A protein surface that mixes charged and greasy side chains poses an awkward problem: a binder has to cover the nonpolar parts without stripping water from charges it cannot pair. That was the problem facing a nanobody (VHH) designed against glucans biosynthesis protein G from Enterobacteriaceae. All structures and binding outcomes described here were computed, and none was measured.

Target sequence: MRRITLTLCRPAVLPATSSNRNLIRQPDGTIAFIVDFTGAEMKKLPADTPVTAQASIGDNAEIVENTVRYNPVTKGWRMILRVKVKDPKKTTDMRAALVNTDQTLSETWSYQLPANE

Starting nanobody: QVQLVESGGGLVQAGGSLRLSCAASGSTYIPDYMGWYRQAPGKQRDFLAVIDIDGGTDYADSVKGRFTISRDNAKNTAYLQMNSLKVEDTAVYYCAADDYYYDYGFYWGQGTQVTVSS

Folding the sequences together gives this model.
């Protein structure tokens, strides 16, 4: 199991940092990215806040799952971003941030999946 | 999936110290996060501390400086060292952990009682 950690600058509105600790290859050939967002301001939000992820991905992949759930262990939110890579010999760029309707709640998580030779 | 067993609770005088342990079992891998919460009678369950697999920590403001979370990944166990205990720390203390691999869920122990007497 491969672990991926990202460190990003604090966002201007509600600072939440991301940690992508896990890249998990699924039996169906997709790749799941488990990204936990937490921070001092995010911890103040009620657990039932309707948090979602705004994610985008480059042309070399498709997003097949984009879900967010509350993480009671960290008092943050966990994004599950599952992607299907089209050409494994090319890199794949992706970005995501957590939002409540149109309010940005986190910094932008970004990641480039390296080509798999 | 992960099963969590807390231990180390009990009765202690104010100003005293106590160390809680949480052993995780029932999985072929260790949790990515382990954390401690507490619940006093009639109150909601409060976050206290969390530790990630690499030893990164975060604390609730109410316990920062008095409580220390640690973990021993070889024993699949997390610890909460509680110093300078106050009567208001009286609660049932719960361990929590994640399953980041299969169902991405979160799991709780059954709790251990900590009672701080004046």

Residues are numbered sequentially along each chain, not by an antibody scheme. In each round a script made one or more swaps in the template, the best nanobody so far. The first template was the starting design, which could not be placed on the target with confidence.

Round 1 tried Gly35Tyr/Asp52Trp/Asp98Trp/Phe106Glu and came out behind in the prediction. The swaps put a large aromatic residue in each CDR and traded a CDR3 ring for an acid. Neither design had a reliable pose, so contacts could not explain the difference.

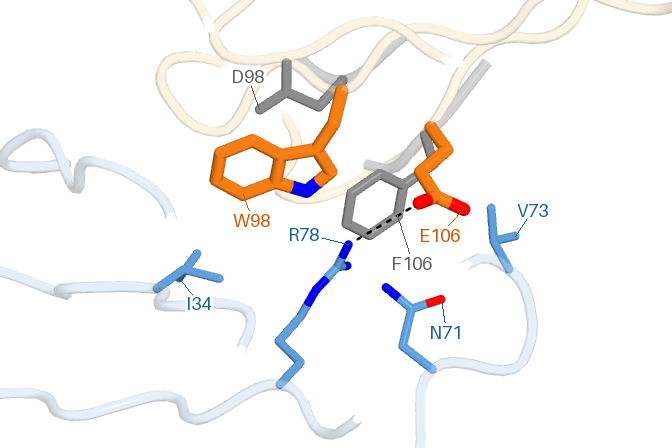
Phe106Glu and Asp98Trp, with old side chains in gray, new ones in orange, and target Ile34, Asn71, Val73 and Arg78 in blue. Only one of the repeated predictions is pictured each time, with dashes for its possible hydrogen bonds; the text goes by what most predictions agree on, which may be fewer bonds.

In round 2, Gly105Asp in CDR3 came out about level with the template. The variant had a modelled pose in which the new carboxylate formed a salt bridge with target Arg69. That sensible pairing brought no clear overall gain, and the swap was not kept.

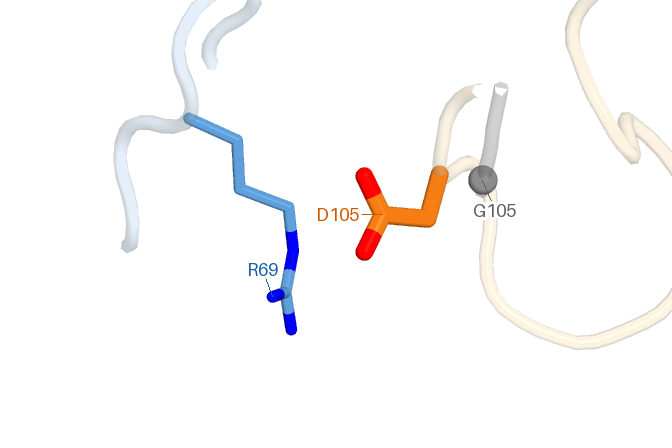
Gly105Asp beside target Arg69.

Round 3 made the single CDR1 swap Gly35Leu, which fell behind in the prediction. A branched side chain may have been hard to fit where there had been none, but there was no trustworthy complex in which to check.

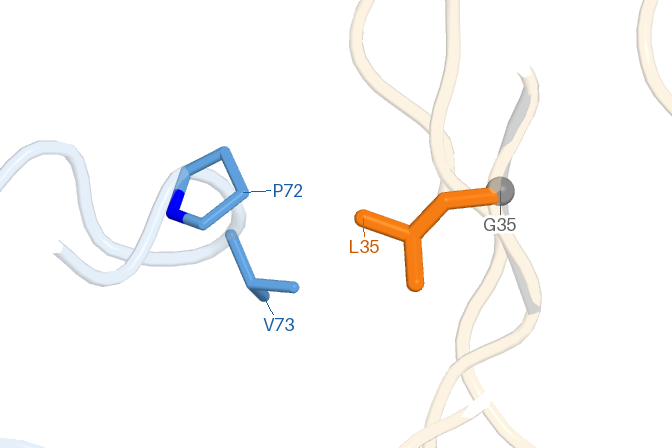
Gly35Leu with target Pro72 and Val73.

Ala96Asp/Asp103Trp, in round 4, also came out behind. It added a charge at the base of CDR3 and replaced another with a bulky ring further along. The binder's placement remained uncertain, leaving the cause open.

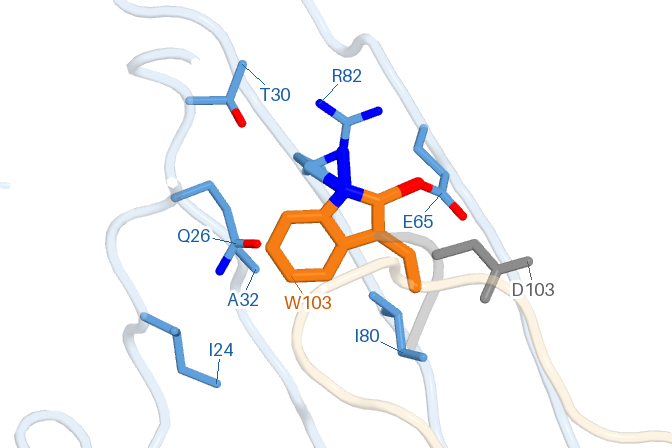
Asp103Trp with target residues including Ile24, Gln26, Glu65, Ile80 and Arg82.

Round 5 introduced Tyr33His/Ile53Trp and came out far ahead in the prediction. The nanobody now had a defined pose, with His33 in CDR1 lying against target Asp36, Val73 and Thr74, and Trp53 in CDR2 against target Arg21. A compact polar ring plausibly suited that mixed patch, and an indole offers arginine a broad face to rest on. The two contributions could not be separated, and both swaps entered the template.

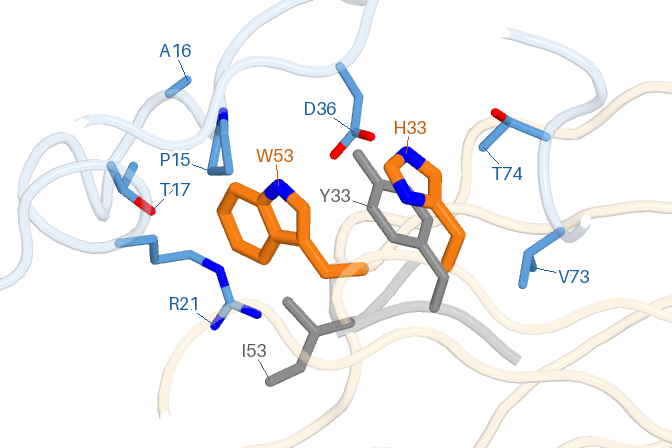
Tyr33His and Ile53Trp with target residues including Arg21, Asp36, Val73 and Thr74.

In round 6, Trp53Glu/Tyr100Lys came out behind the new template. Glu53 gave up the packing against target Arg21 and only grazed target Asn20. In CDR3, Tyr100 had rested on target Arg21 and Ile24, whereas Lys100 hydrogen-bonded to target Asn22 and met target Ile34. The salt bridge from binder Asp32 to target Arg21 also disappeared, so the loss of several contacts around one arginine was a likely cost.

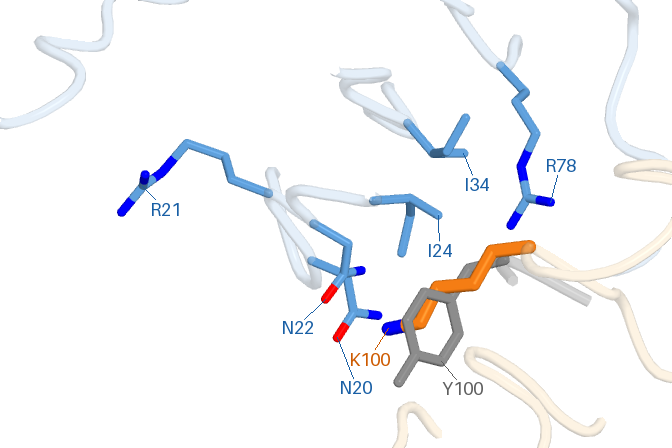
Tyr100Lys with target residues including Arg21, Asn22, Ile24 and Ile34.

Round 7 combined Asp32His/Met34Trp/Asp58Tyr/Tyr104Asp, and the prediction put it far behind. Binder Asp32 and Asp58 had formed salt bridges with target Arg21 and Lys43, respectively, and their replacements offered only packing. Tyr104 in CDR3 had hydrogen-bonded to target Gln26, covered target Ile34 and Ile80, and made backbone hydrogen bonds with target Arg69 and Arg78. Asp104 merely brushed that Arg69, while Trp34, like the methionine before it, hardly reached target Val73. The pose shifted, and any of these losses could have contributed.

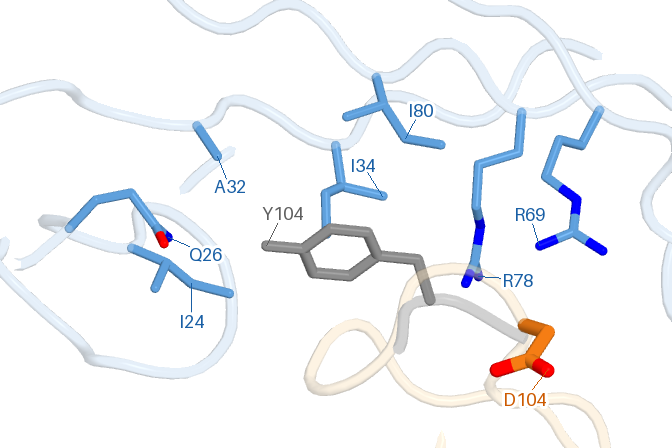
Tyr104Asp with target residues including Gln26, Ile34, Arg69 and Ile80.

Asp58Gly/Asp103Thr/Tyr104Arg/Phe106Leu followed in round 8 and came out far behind, with no dependable pose. It removed the acid paired with target Lys43, the binder's Tyr104 ring, and its Phe106 ring, which had spread across target Arg69, Tyr70, Asn71, Pro72 and Arg78. Binder Asp103 had made little contact. Losing two acids while adding an arginine probably also suited this basic surface poorly.

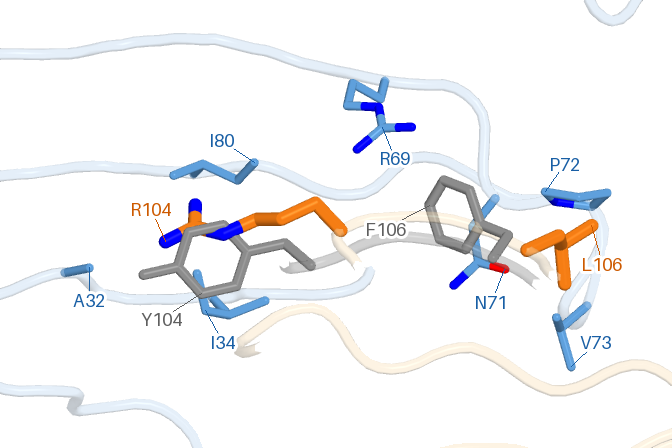
Tyr104Arg and Phe106Leu with target residues including Ile34, Arg69, Pro72 and Ile80.

Round 9, Ile30Ser/His33Tyr/Trp53Glu/Phe106Glu, likewise landed far behind in the prediction. Binder Ile30 had contributed a backbone hydrogen bond to target Arg21, and the other three positions had all supplied ring packing. Turning two of those rings into carboxylates may have removed too much contact surface, though the variant could not be placed reliably enough to tell.

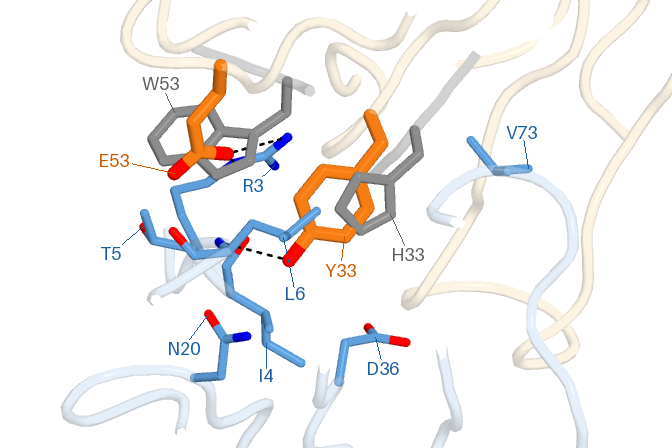
His33Tyr and Trp53Glu with target residues including Asn20, Asp36 and Val73.

With Trp53Tyr/Tyr100Phe/Tyr101Trp/Tyr104Arg, round 10 came out behind. The aromatic exchanges preserved some packing, Tyr53 against target Arg21 and both Phe100 and Trp101 against target Ile24. Arg104, however, kept only a glancing contact with target Arg69, and in the shifted pose binder Phe106 left target Arg69 and Arg78. A cation seemed a poor substitute for a ring lying over two isoleucines, although its effect was not isolated.

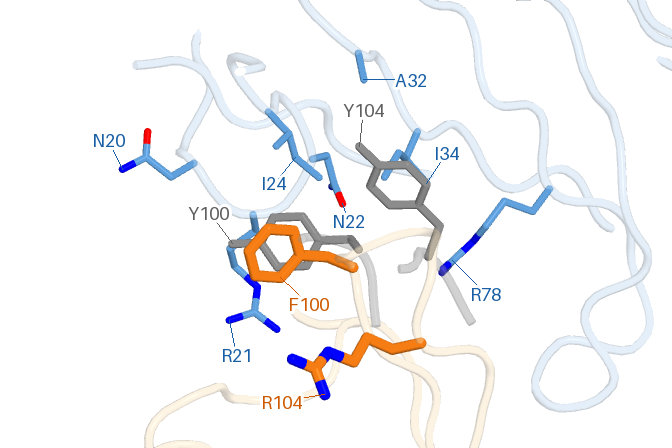
Tyr100Phe and Tyr104Arg with target residues including Arg21, Ile24, Ile34 and Arg78.

Round 11 tested Tyr100Phe/Asp103Asn, which finished behind in the prediction. Phe100 held on to target Ile24 but no longer lay against target Arg21, and Asn103 touched target Arg69 as lightly as the aspartate had. Either the lost packing or the removal of a negative charge near an arginine could have been responsible.

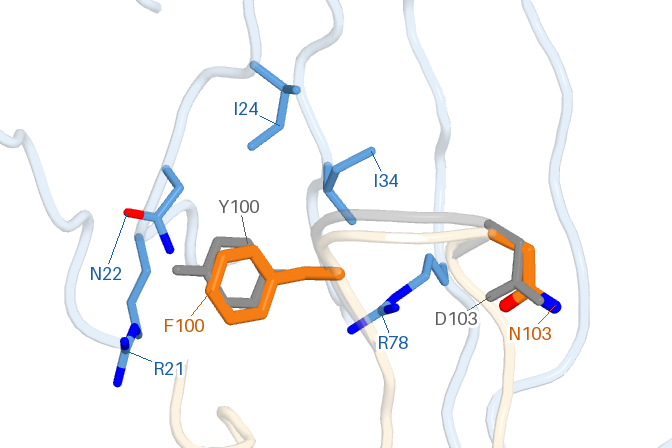
Tyr100Phe and Asp103Asn with target Arg21, Asn22, Ile24, Ile34 and Arg78.

In round 12, His33Trp/Tyr104Trp came out far behind. Both indoles found partners: Trp33 hydrogen-bonded to target Asp36 and met target Leu8, Val73 and Thr74, while Trp104 covered target Ile24, Ala32, Ile34 and Ile80. Yet the hydrogen bond to target Gln26 was gone, binder Asp98 lost its hydrogen bond to target Asn71, and binder Ala96 came away from target Val73. The larger rings may have gained their own contacts at the expense of their neighbours' fit.

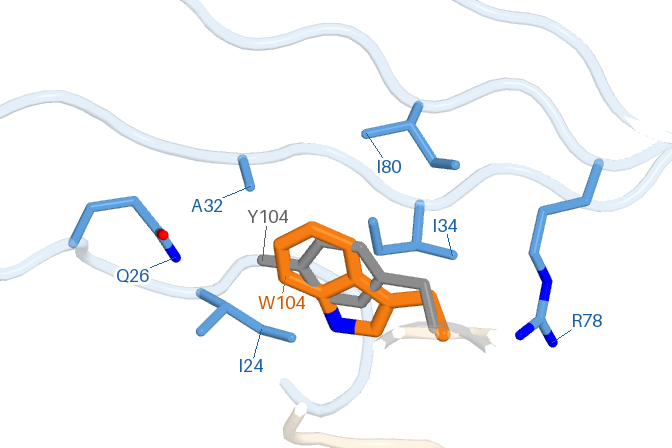
Tyr104Trp with target Ile24, Gln26, Ala32, Ile34, Arg78 and Ile80.

Round 13 brought Asp32Asn/His33Tyr/Ala97Val/Asp103Arg and ended far behind in the prediction. Asn32 reduced the salt bridge with target Arg21 to a hydrogen bond, Tyr33 lost target Val73, and Val97 stayed marginal. Arg103 paired with target Glu65 but sat near the like charge of target Arg82. As the pose moved, binder Asp98 and Asp99 lost contacts with target Arg78, and binder Tyr104 left target Ile34. The new salt bridge apparently could not offset that disruption.

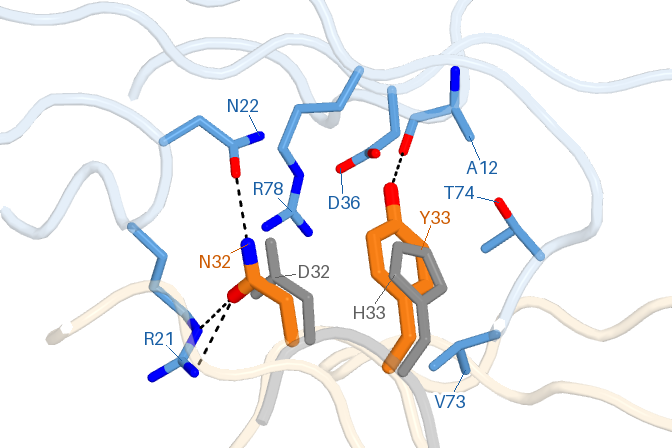
His33Tyr and Asp32Asn with target residues including Arg21, Asp36, Val73 and Thr74.

Round 14 made Ile30Pro/Pro31Met/Tyr100Leu/Phe106Tyr and came out ahead in the prediction. In CDR1, Pro30 kept the backbone hydrogen bond to target Arg21, and position 31 remained peripheral. Leu100 still lay against that arginine but exchanged target Ile24 for Ile34, while Tyr106 packed only against target Pro72. Binder Asp32 gained a salt bridge to target Arg78, and binder Asp98 gained packing with target Val73. Better seating of the loops may thus have outweighed the narrower contact at 106. All four swaps were carried forward, with no way to credit one.

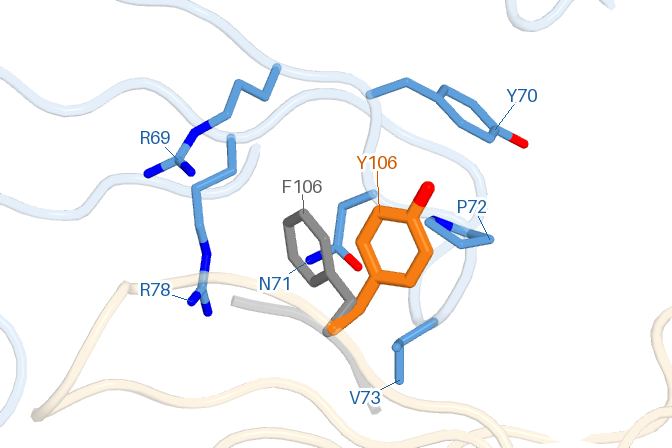
Phe106Tyr with target Arg69, Tyr70, Asn71, Pro72, Val73 and Arg78.

Asp32Tyr/Tyr106Arg, in round 15, came out far behind that template, and its pose became uncertain. It removed the carboxylate bridging target Arg21 and Arg78 and replaced the ring on target Pro72 with a cation. Both swaps made the binder more positive opposite an arginine-rich surface, a plausible reason for the drop.

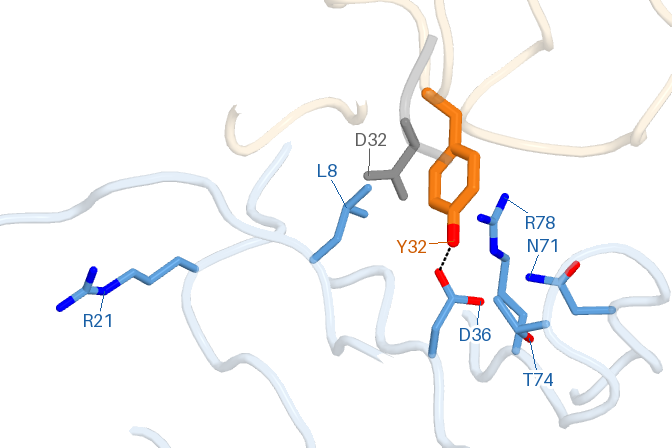
Asp32Tyr with target residues including Arg21, Asp36 and Arg78.

Round 16 changed one CDR2 residue, Val50Pro, and came out ahead in the prediction. Valine had packed against target Val73, whereas proline only skimmed target Val73 and Thr74. Elsewhere, binder Asp32 added a salt bridge to target Arg10, and the binder's framework Phe47 settled against target Thr74. The benefit was therefore probably indirect, perhaps through a change in backbone shape. Pro50 was kept.

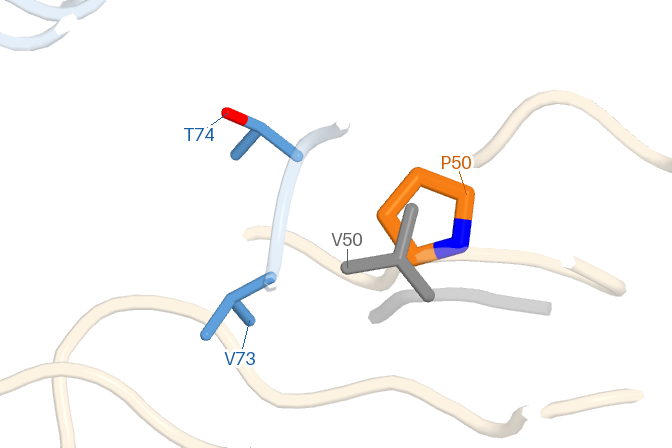
Val50Pro with target Val73 and Thr74.

The best design overall was the one from round 16, carrying Ile30Pro/Pro31Met/Tyr33His/Val50Pro/Ile53Trp/Tyr100Leu/Phe106Tyr. It came out far ahead of the start in the prediction and had a confidently modelled interface.

Final nanobody: QVQLVESGGGLVQAGGSLRLSCAASGSTYPMDHMGWYRQAPGKQRDFLAPIDWDGGTDYADSVKGRFTISRDNAKNTAYLQMNSLKVEDTAVYYCAADDLYYDYGYYWGQGTQVTVSS

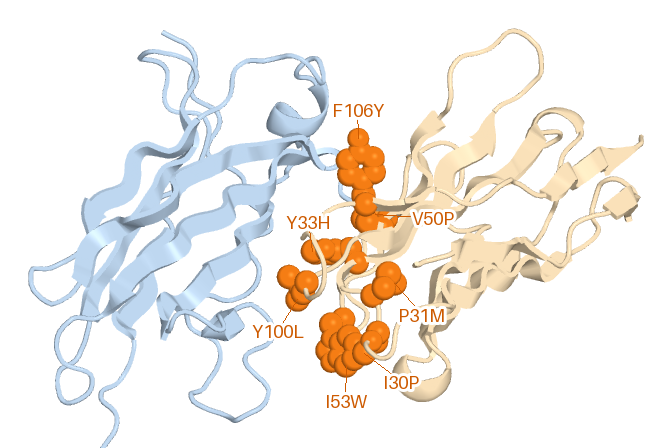
The whole final complex, with the target in pale blue, the binder in pale orange, and side chains that differ from the start as orange spheres.

Taken together, the predictions favored a binder that met this target's positive charges with acids. Binder Asp32 paired with target Arg10, Arg21 and Arg78, binder Asp58 with target Lys43, and binder Asp98 with target Arg78, even though the acids at 32 and 98 lay close to target Asp36.

Around those charges, the favored side chains were matched in size to their patches. They were histidine at 33 against target Asp36 and Thr74, tryptophan at 53 on target Arg21, leucine at 100 against target Arg21 and Ile34, and tyrosine at 104, covering target Ile34 and Ile80 while hydrogen-bonding to target Gln26. The binder's Tyr106 and framework Tyr37 and Trp108 gathered around target Pro72. Proline at 50 was the only swap that came out ahead on its own.

The predictions disfavored designs that removed the acid at 32 or 58, put a charge in place of the ring at 53, 104 or 106, or enlarged the rings at 33 and 104. Those swaps were always made alongside others, so they are patterns to avoid, with the share of each still uncertain.